# Nanobody substitutions against a Lactococcus DUF4649 family protein

## The starting design and how it sat

The target was a DUF4649 family protein from Lactococcus, possibly only one domain of it. The binder was a nanobody of 124 residues. All structures and binding outcomes described here came from computational prediction; none was measured in the laboratory.

Target sequence: MLKLKIRMTNGGTYDDEFENVSEFVSLMLDDFPPMDDADEILDVEIDGEKYEFSGTANELYYELVNKK

Starting binder sequence: QVQLQESGGGLVQAGGSLRLSCATSTHLSRRWIMAWFRQAPGKEREFVAVLILLEDSTDYANSVKNRFTISRDNAKNTVYLQMNSLKPEDTAVYYCAAGRYGDLVDYVGGDYNWGQGTQVTVSS

Modelled complex:
């Protein structure tokens, strides 16, 4: 379970959940992604544990795709 | 590309009820706006209902207000349209539609990703 808190570039925030890292990675490549590349990631939780991360959704994508 | 598959249409007598389903191929992101539209023969496609997932808010066309309810089941990646007190003028092809919060200027006339439609026929 991947849980994110996201801040949109217009300033609004929301939470979203993904079954796993693989689902998140796949959805970010889709033509209809769950967030913009430039959105800020405020919090990351992987399988109930805080994952230390600071940056954009695109940066999170690249960090997580490298954790095969 | 997100795929939308409508189901639950059919023939029903006036005063009856139907529940339409729209299954999505992917997770229902909080960023999404989900909507139902309908098109009767010889008419333009018209707005029916919208669910703004980020706000958990809904809105309806005046012609269906208090009779139709849009809802969701995140576990099944599915959006529903409960249609009560059906009238012959509700006869149309009903389309599920998906857009993103912040991308749409106007959810009534916005540029959505569209399903293929399901026929609803209400007999008098």
């Amino acid at each position: 379970m991947l849980k994110l808190k996201i801040r949109m570039t217009n300033g609004g925030t929301y939470d979203d959940e993904f079954e796993n890292v693989s689902e998140f990675v796949s959805l970010m490549l889709d033509d209809f992604p769950p967030m913009d590349d430039a959105d800020e990631i405020l919090d990351v939780e992987i399988d109930g544990e805080k994952y230390e991360f600071s940056g954009t959704a695109n940066e999170l994508y690249y960090e997580l795709v490298n954790k095969k | 590309q997100v795929q939308l598959q409508e189901s639950g249409g059919g023939l029903v007598q006036a005063g009856g009820s139907l529940r339409l389903s729209c299954a999505t191929s992917t997770h229902l992101s909080r960023r999404w706006i989900m909507a139902w539209f309908r098109q009767a023969p010889g008419k333009e496609r018209e707005f029916v209902a919208v669910l703004i997932l980020l706000e958990d808010s809904t809105d309806y066309a005046n012609s269906v207000k208090n009779r139709f309810t849009i809802s969701r089941d995140n576990a099944k990646n599915t959006v529903y349209l409960q249609m009560n007190s059906l009238k012959p003028e509700d006869t149309a092809v009903y389309y599920c539609a998906a857009g993103r919060y912040g991308d749409l200027v106007d959810y009534v006339g916005g540029d959505y990703n569209w399903g293929q439609g399901t026929q609803v026929t209400v007999s008098s």

Residues are numbered sequentially along each chain, so nanobody positions may differ from antibody numbering schemes.

In the starting model, the nanobody covered a patch of the target built from strand residues (Met8 and Tyr14 to Phe18), the helix residues Glu23 and Leu27, and a loop running from Asp30 to Asp39. The patch mixed acidic side chains with greasy ones. CDR1 of the binder supplied most of the contacts: His27 and Ser29 hydrogen-bonded to target Asp16, Arg30 lay against target Tyr14, Arg31 formed salt bridges with target Asp36 and Asp39, and Trp32 rested on target Phe32. From CDR2, Leu54 touched target Tyr14. From CDR3, Ala98 and Arg100 met target Phe32, Arg100 also paired with target Asp36, and Tyr101 covered target Met8. The framework residues Gln1 and Val2 completed the edge near target Asp30 and Phe32.

## Step 1: p.His27Asn, p.Ser29His and p.Arg30Lys

Three neighbouring CDR1 residues were replaced together, and the set was expected to enhance affinity by a large margin. Asn27 exchanged the old contacts with target Asp16, Glu17 and Phe18 for a hydrogen bond to target Glu23. His29 kept the bond to target Asp16, added one to Glu23, and spread over target Phe18, Leu27 and Pro34. Lys30 still lay on target Tyr14 and now also bonded with Asp15 and Asp16. The larger side chain at 29 probably helped by reaching more of the surface, but the three effects were not separated. All three substitutions were carried forward.

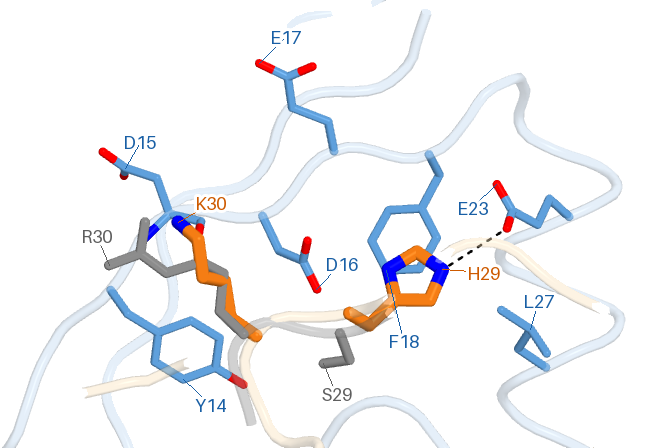
Close-up of p.Ser29His and p.Arg30Lys, with old side chains in gray, new ones in orange and target residues, including Tyr14, Asp16, Glu23 and Leu27, in blue. In every panel, a dashed line is a polar contact in that particular model; the text follows the consensus of the predictions, so the two can differ.

## Step 2: p.Leu54Ile

This CDR2 substitution, tested alone, was predicted to be advantageous, a plain gain over the current lead. Leu54 had been packed against target Met8 and Tyr14, and Ile54 touched the same two residues. Both side chains are greasy and equal in size, so the listed contacts do not explain the improvement. Ile54 joined the current lead.

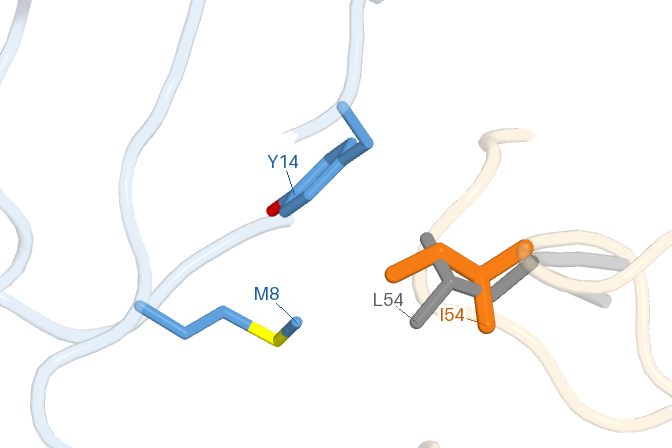
Close-up of p.Leu54Ile beside target Met8 and Tyr14.

## Step 3: p.Thr26Ser and p.Tyr101Trp

One substitution fell in CDR1 and the other in CDR3; together they were predicted to be severely damaging. Thr26 had packed on target Leu27, whereas Ser26 held no steady contact with the target. Trp101 still covered target Met8, as Tyr101 had. Serine lacks threonine's methyl group, which may account for the lost contact, but the pair does not show which change did the harm. The current lead was unchanged.

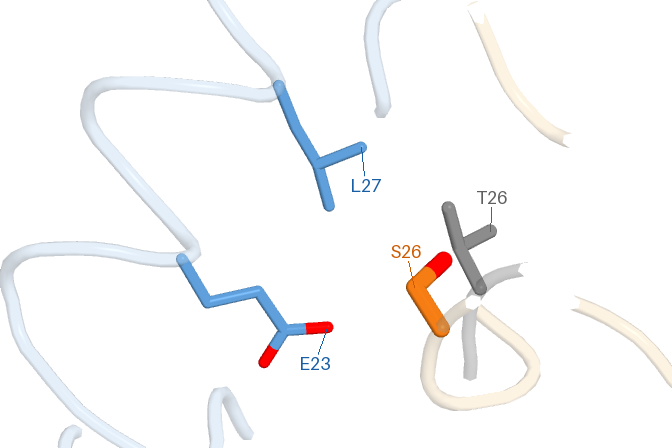
Close-up of p.Thr26Ser near target Glu23 and Leu27.

## Step 4: p.Thr26Ser, p.Lys30Tyr and p.Arg100Phe

This trio spanned CDR1 and CDR3, and it was expected to reduce affinity greatly. Ser26 only grazed target Leu27. Tyr30 kept the contact with target Tyr14 but gave up those that Lys30 had made with Asp15 and Asp16. Phe100 stayed against target Phe32 and Pro33 and gained Met35, yet the salt bridge from Arg100 to target Asp36 was gone. Losing two positive charges beside an acidic surface is a likely contributor, though the shares of the three changes remain unknown. None was kept.

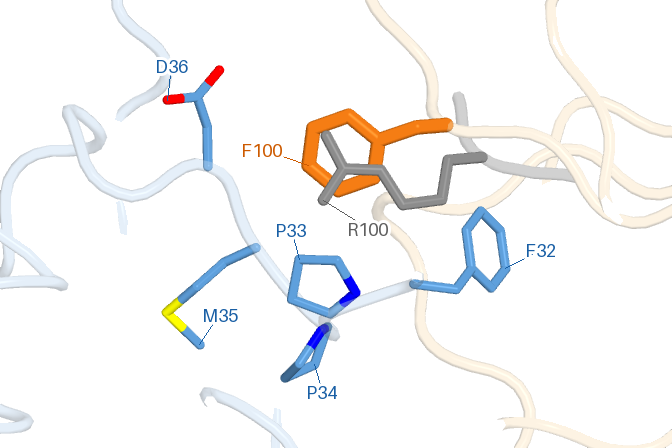
Close-up of p.Arg100Phe among target Phe32, Pro33, Met35 and Asp36.

## Step 5: p.Leu28Ile and p.Gly99Thr

These two substitutions, in CDR1 and CDR3, were together predicted to be advantageous, again by a plain margin. Neither site offered an obvious cause: residue 28 had no steady target contact before or after, and residue 99 merely brushed target Phe32 in both versions. Elsewhere, binder Asn27 gained a hydrogen bond to target Glu19, and framework Lys76 formed a salt bridge with target Glu17. Whether those shifts produced the gain is uncertain. Both substitutions entered the current lead.

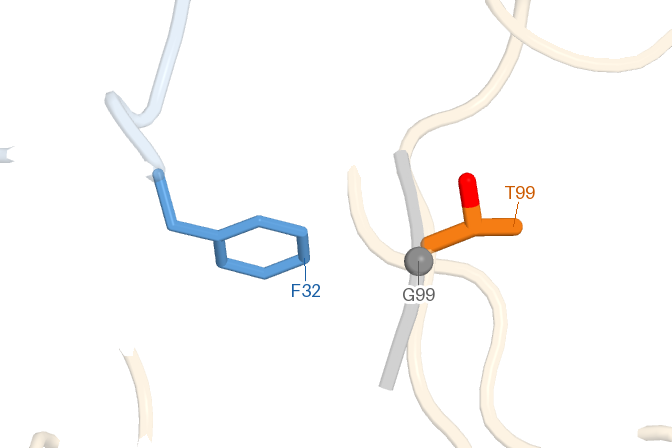
Close-up of p.Gly99Thr beside target Phe32.

## Step 6: p.Tyr101Phe

Removing the hydroxyl group from this CDR3 residue was predicted to be tolerated, with affinity about level with the current lead. Tyr101 had lain against target Met8, and Phe101 did the same. The hydroxyl group therefore seems to contribute little, while the aromatic ring is retained. With no gain to carry forward, the lead kept Tyr101.

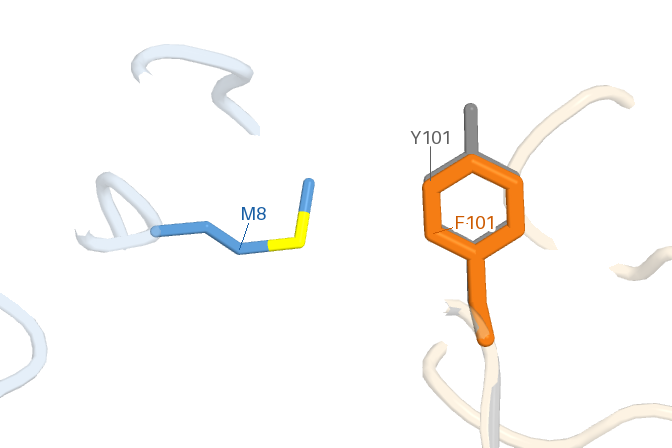
Close-up of p.Tyr101Phe beside target Met8.

## Step 7: p.Ala98Asp and p.Tyr101Arg

Here two CDR3 residues became charged, one negative and one positive, and the combination was predicted to be severely damaging. In the lead, Ala98 packed on target Phe32 and Tyr101 on target Met8. The variant's placement on the target was too uncertain for its new contacts to be read. Putting charge where the binder had faced greasy target residues is a plausible reason, but the two effects cannot be told apart. The lead stayed as it was.

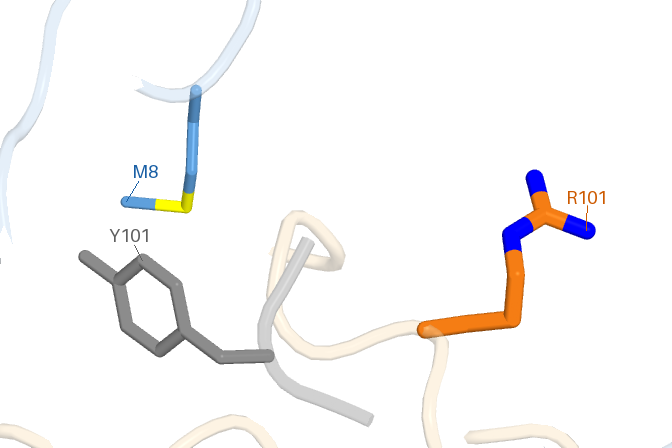
Close-up of p.Tyr101Arg near target Met8, with the variant laid onto the earlier design's pose.

## Step 8: p.Arg31Trp

Replacing this CDR1 arginine on its own was expected to cause a large loss of affinity. Arg31 had packed against target Met8 and Tyr14 while forming salt bridges with target Asp36 and Asp39. No reliable placement emerged for the tryptophan variant, so its contacts are unknown. Tryptophan is large and aromatic but carries no positive charge, and it could not replace those salt bridges, which probably mattered. Arg31 was retained.

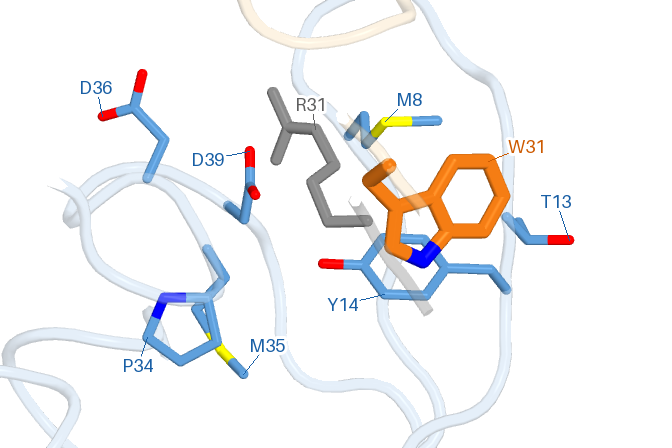
Close-up of p.Arg31Trp among target Met8, Tyr14, Asp36 and Asp39.

## Step 9: p.Tyr101Met

This single CDR3 substitution was predicted to be damaging, a plain loss rather than a large one. Tyr101 had covered target Met8; Met101 made no steady contact with the target. Methionine is greasy but lacks an aromatic ring, and the ring appears to suit this spot better, in line with the tolerated phenylalanine. Tyr101 remained in the lead.

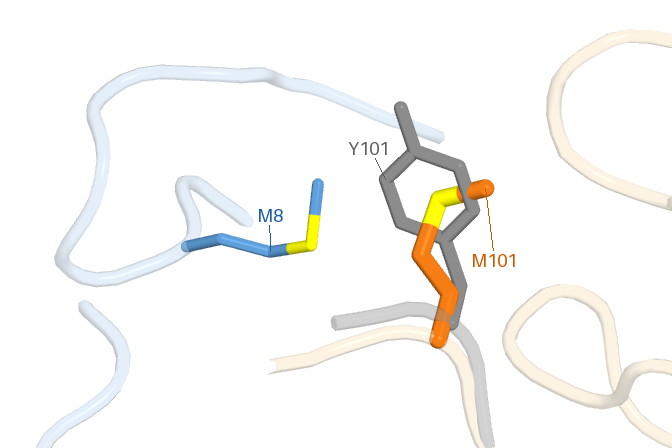
Close-up of p.Tyr101Met near target Met8.

## Step 10: p.Thr26Ile and p.Thr99Leu

Two threonines, in CDR1 and CDR3, were made greasier, and the pair was predicted to be severely damaging. Ile26 left target Leu27 and packed on target Phe32 instead, while Leu99 lost even the slight touch that Thr99 had made there. Nearby, binder Asn27 lost its hydrogen bonds to target Glu19 and Glu23, and His29 lost its bond to Asp16. The bulkier residue at 26 may have disturbed this part of CDR1, although the pair leaves that unproven. Neither change was adopted.

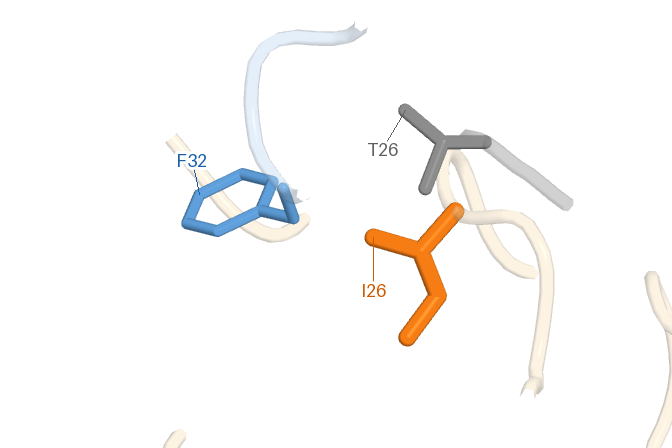
Close-up of p.Thr26Ile near target Phe32, with the old binder laid onto the new pose.

## Step 11: p.Arg31Glu and p.Arg100Ser

Both arginines facing the acidic loop were replaced, and a large reduction in affinity was expected. Arg31 had paired with target Asp36 and Asp39, and Arg100 with Asp36 while also packing on Phe32 and Pro33. The variant had no trustworthy pose, so its new contacts cannot be described. A glutamate near aspartates would be expected to repel them, and serine carries no charge to compensate. The two contributions were not separated, and both arginines stayed.

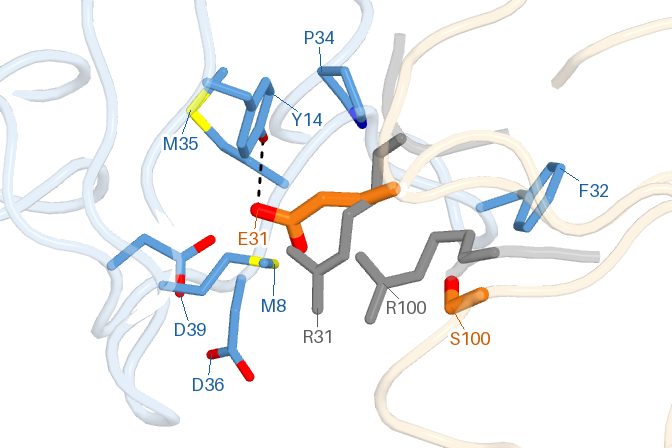
Close-up of p.Arg31Glu and p.Arg100Ser among target Tyr14, Phe32, Asp36 and Asp39.

## Step 12: p.Gly102Asn, p.Val108Arg and p.Gly109Thr

This CDR3 trio was predicted to be tolerated, leaving affinity about where it stood. None of the three original residues had a steady contact with the target. Asn102 came just within reach of target Met8 and Asn10, while Arg108 and Thr109 remained without steady contacts. Their distance from the main interface probably explains the small effect. The lead was not altered.

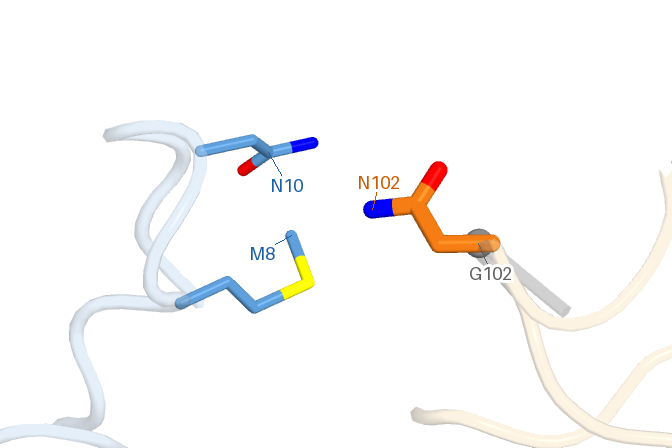
Close-up of p.Gly102Asn near target Met8 and Asn10.

## Step 13: p.His29Ser, p.Trp32Ile and p.Arg100Tyr

Two CDR1 residues and one from CDR3 changed at once, and the set was predicted to be severely damaging. Ser29 retained only target Pro34, losing His29's contacts with Asp16, Phe18, Glu23 and Leu27. Ile32 still packed on target Phe32. Tyr100 kept Phe32 and Pro33 and hydrogen-bonded to Asp36, but without Arg100's charge. The smaller reach at 29 and the missing salt bridge are both reasonable suspects; the set cannot rank them. All three original residues were kept.

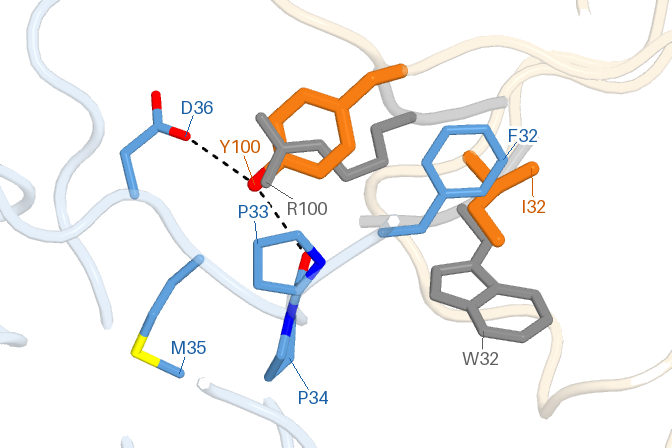
Close-up of p.Trp32Ile and p.Arg100Tyr among target Phe32, Pro33, Pro34 and Asp36.

## Step 14: p.Trp32Ser

Taken alone, this CDR1 substitution was expected to reduce affinity, by a plain margin. Trp32 had packed on target Phe32, a contact that Ser32 scarcely made. His29 shifted towards Phe32 and lost its contacts with target Asp16. Serine is small and polar, so it probably covered the aromatic target residue poorly. Trp32 stayed in place.

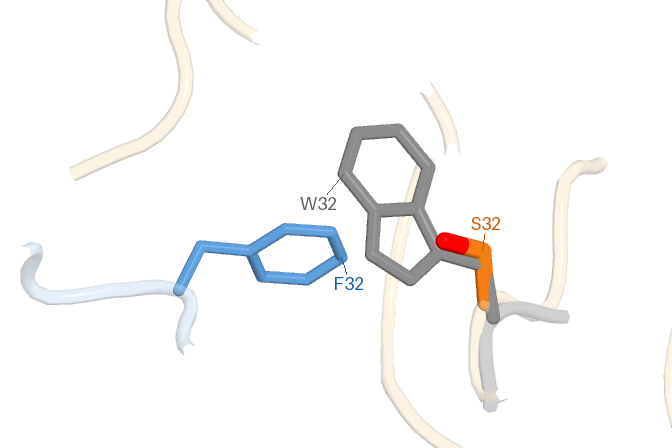
Close-up of p.Trp32Ser beside target Phe32.

## Step 15: p.Asn27Asp

This small CDR1 change, also made alone, was predicted to be severely damaging. Asn27 had hydrogen-bonded to target Glu19 and Glu23, but Asp27 had no steady target contact. His29 also lost its bond to Glu23. The two side chains are nearly the same size, so the added negative charge, opposite two glutamates, is the likeliest cause. Asn27 was retained.

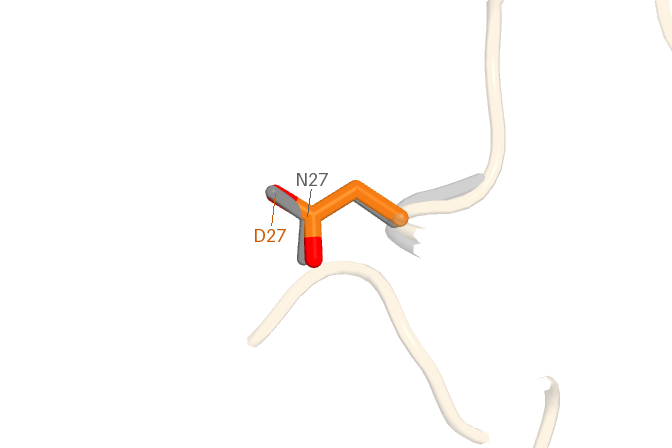
Close-up of p.Asn27Asp with the old binder laid onto the new pose, where no target residue lies close enough to be drawn.

## Step 16: p.Ile33Val, p.Gly102Asn and p.Gly109Thr

One CDR1 and two CDR3 substitutions were combined here, and together they were predicted to be tolerated, with no clear change in affinity. Val33 and Thr109, like the residues they replaced, had no steady target contact, and Asn102 just grazed target Asp36. These sites probably lie too far from the main contacts to matter much. The lead carried on unchanged.

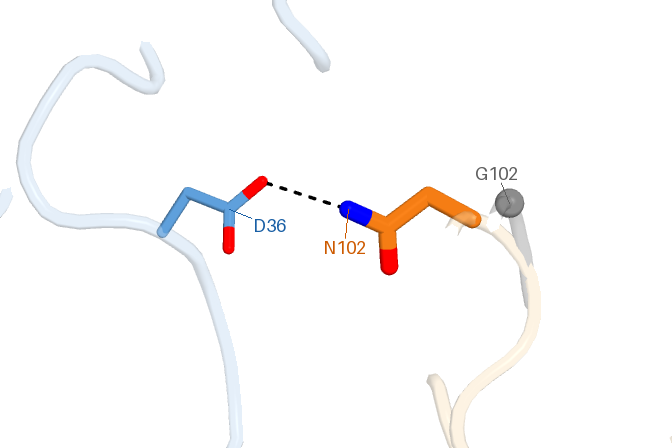
Close-up of p.Gly102Asn near target Asp36.

## Step 17: p.Asn27Leu and p.Asn113Thr

This pair, from CDR1 and CDR3, was expected to reduce affinity by a large margin. Leu27 only skimmed target Glu19 and Glu23, where Asn27 had formed hydrogen bonds, and Thr113 touched target Phe32 less firmly than Asn113 had. A greasy side chain cannot hydrogen-bond to glutamates, a probable part of the loss, though the share of residue 113 is unknown. Neither substitution was kept.

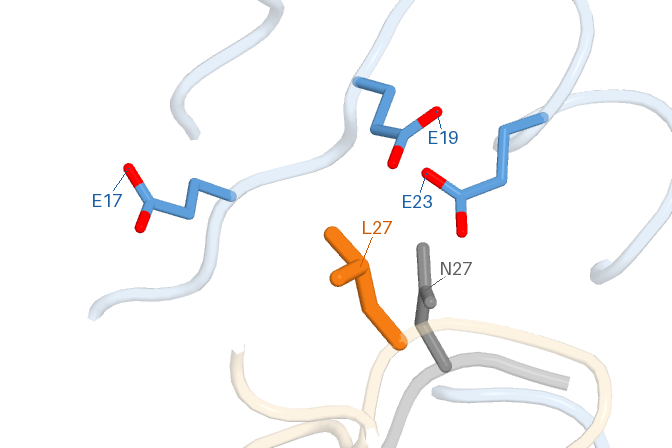
Close-up of p.Asn27Leu near target Glu17, Glu19 and Glu23.

## The final design

The overall best was the lead established at step 5, carrying p.His27Asn, p.Leu28Ile, p.Ser29His, p.Arg30Lys, p.Leu54Ile and p.Gly99Thr. It was predicted to bind far better than the starting design, and its modelled interface was confident.

Final binder sequence: QVQLQESGGGLVQAGGSLRLSCATSTNIHKRWIMAWFRQAPGKEREFVAVLILIEDSTDYANSVKNRFTISRDNAKNTVYLQMNSLKPEDTAVYYCAATRYGDLVDYVGGDYNWGQGTQVTVSS

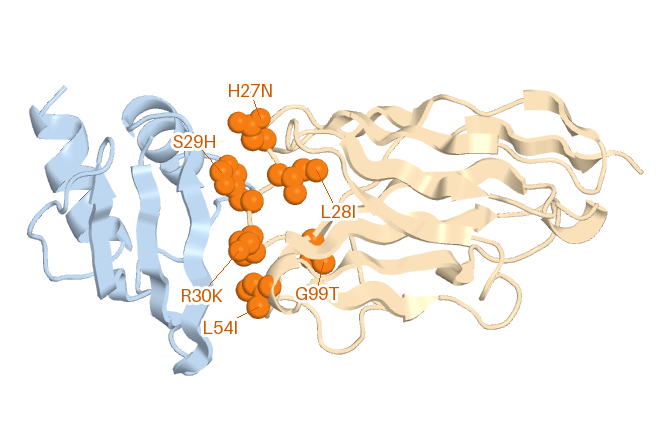
The whole final complex, with the target in pale blue, the binder in pale orange and the substituted side chains as orange spheres.

## What this target wants from a binder

The predictions favored positive charge opposite the target's acidic loop. Arg31 is the firmest case, since replacing it alone was severely damaging. Arg100 probably plays a similar part beside target Asp36, but its replacements were always tested with other changes. Lys30 suited target Asp15 and Asp16, with the same reservation.

Near target Glu19 and Glu23, position 27 favored a neutral, polar side chain that can hydrogen-bond. Aspartate failed there by itself, and leucine failed in a pair. Histidine at 29 looked useful for its reach across polar and greasy target residues, though it was never isolated.

Greasy target residues called for matching partners. Trp32 covered target Phe32 better than serine did. Position 101 favored tyrosine or phenylalanine over methionine against target Met8, and Ile54 was preferred to leucine for reasons the contacts do not show. Thr26 and Ala98 are best left alone, although their replacements were tested only in combinations.

Positions 33, 102, 108 and 109 appeared permissive in the groups tried, and offered little gain. The main things to avoid are negative charge facing the target's acids, loss of the arginine at 31, and small or polar replacements where the binder covers target Phe32.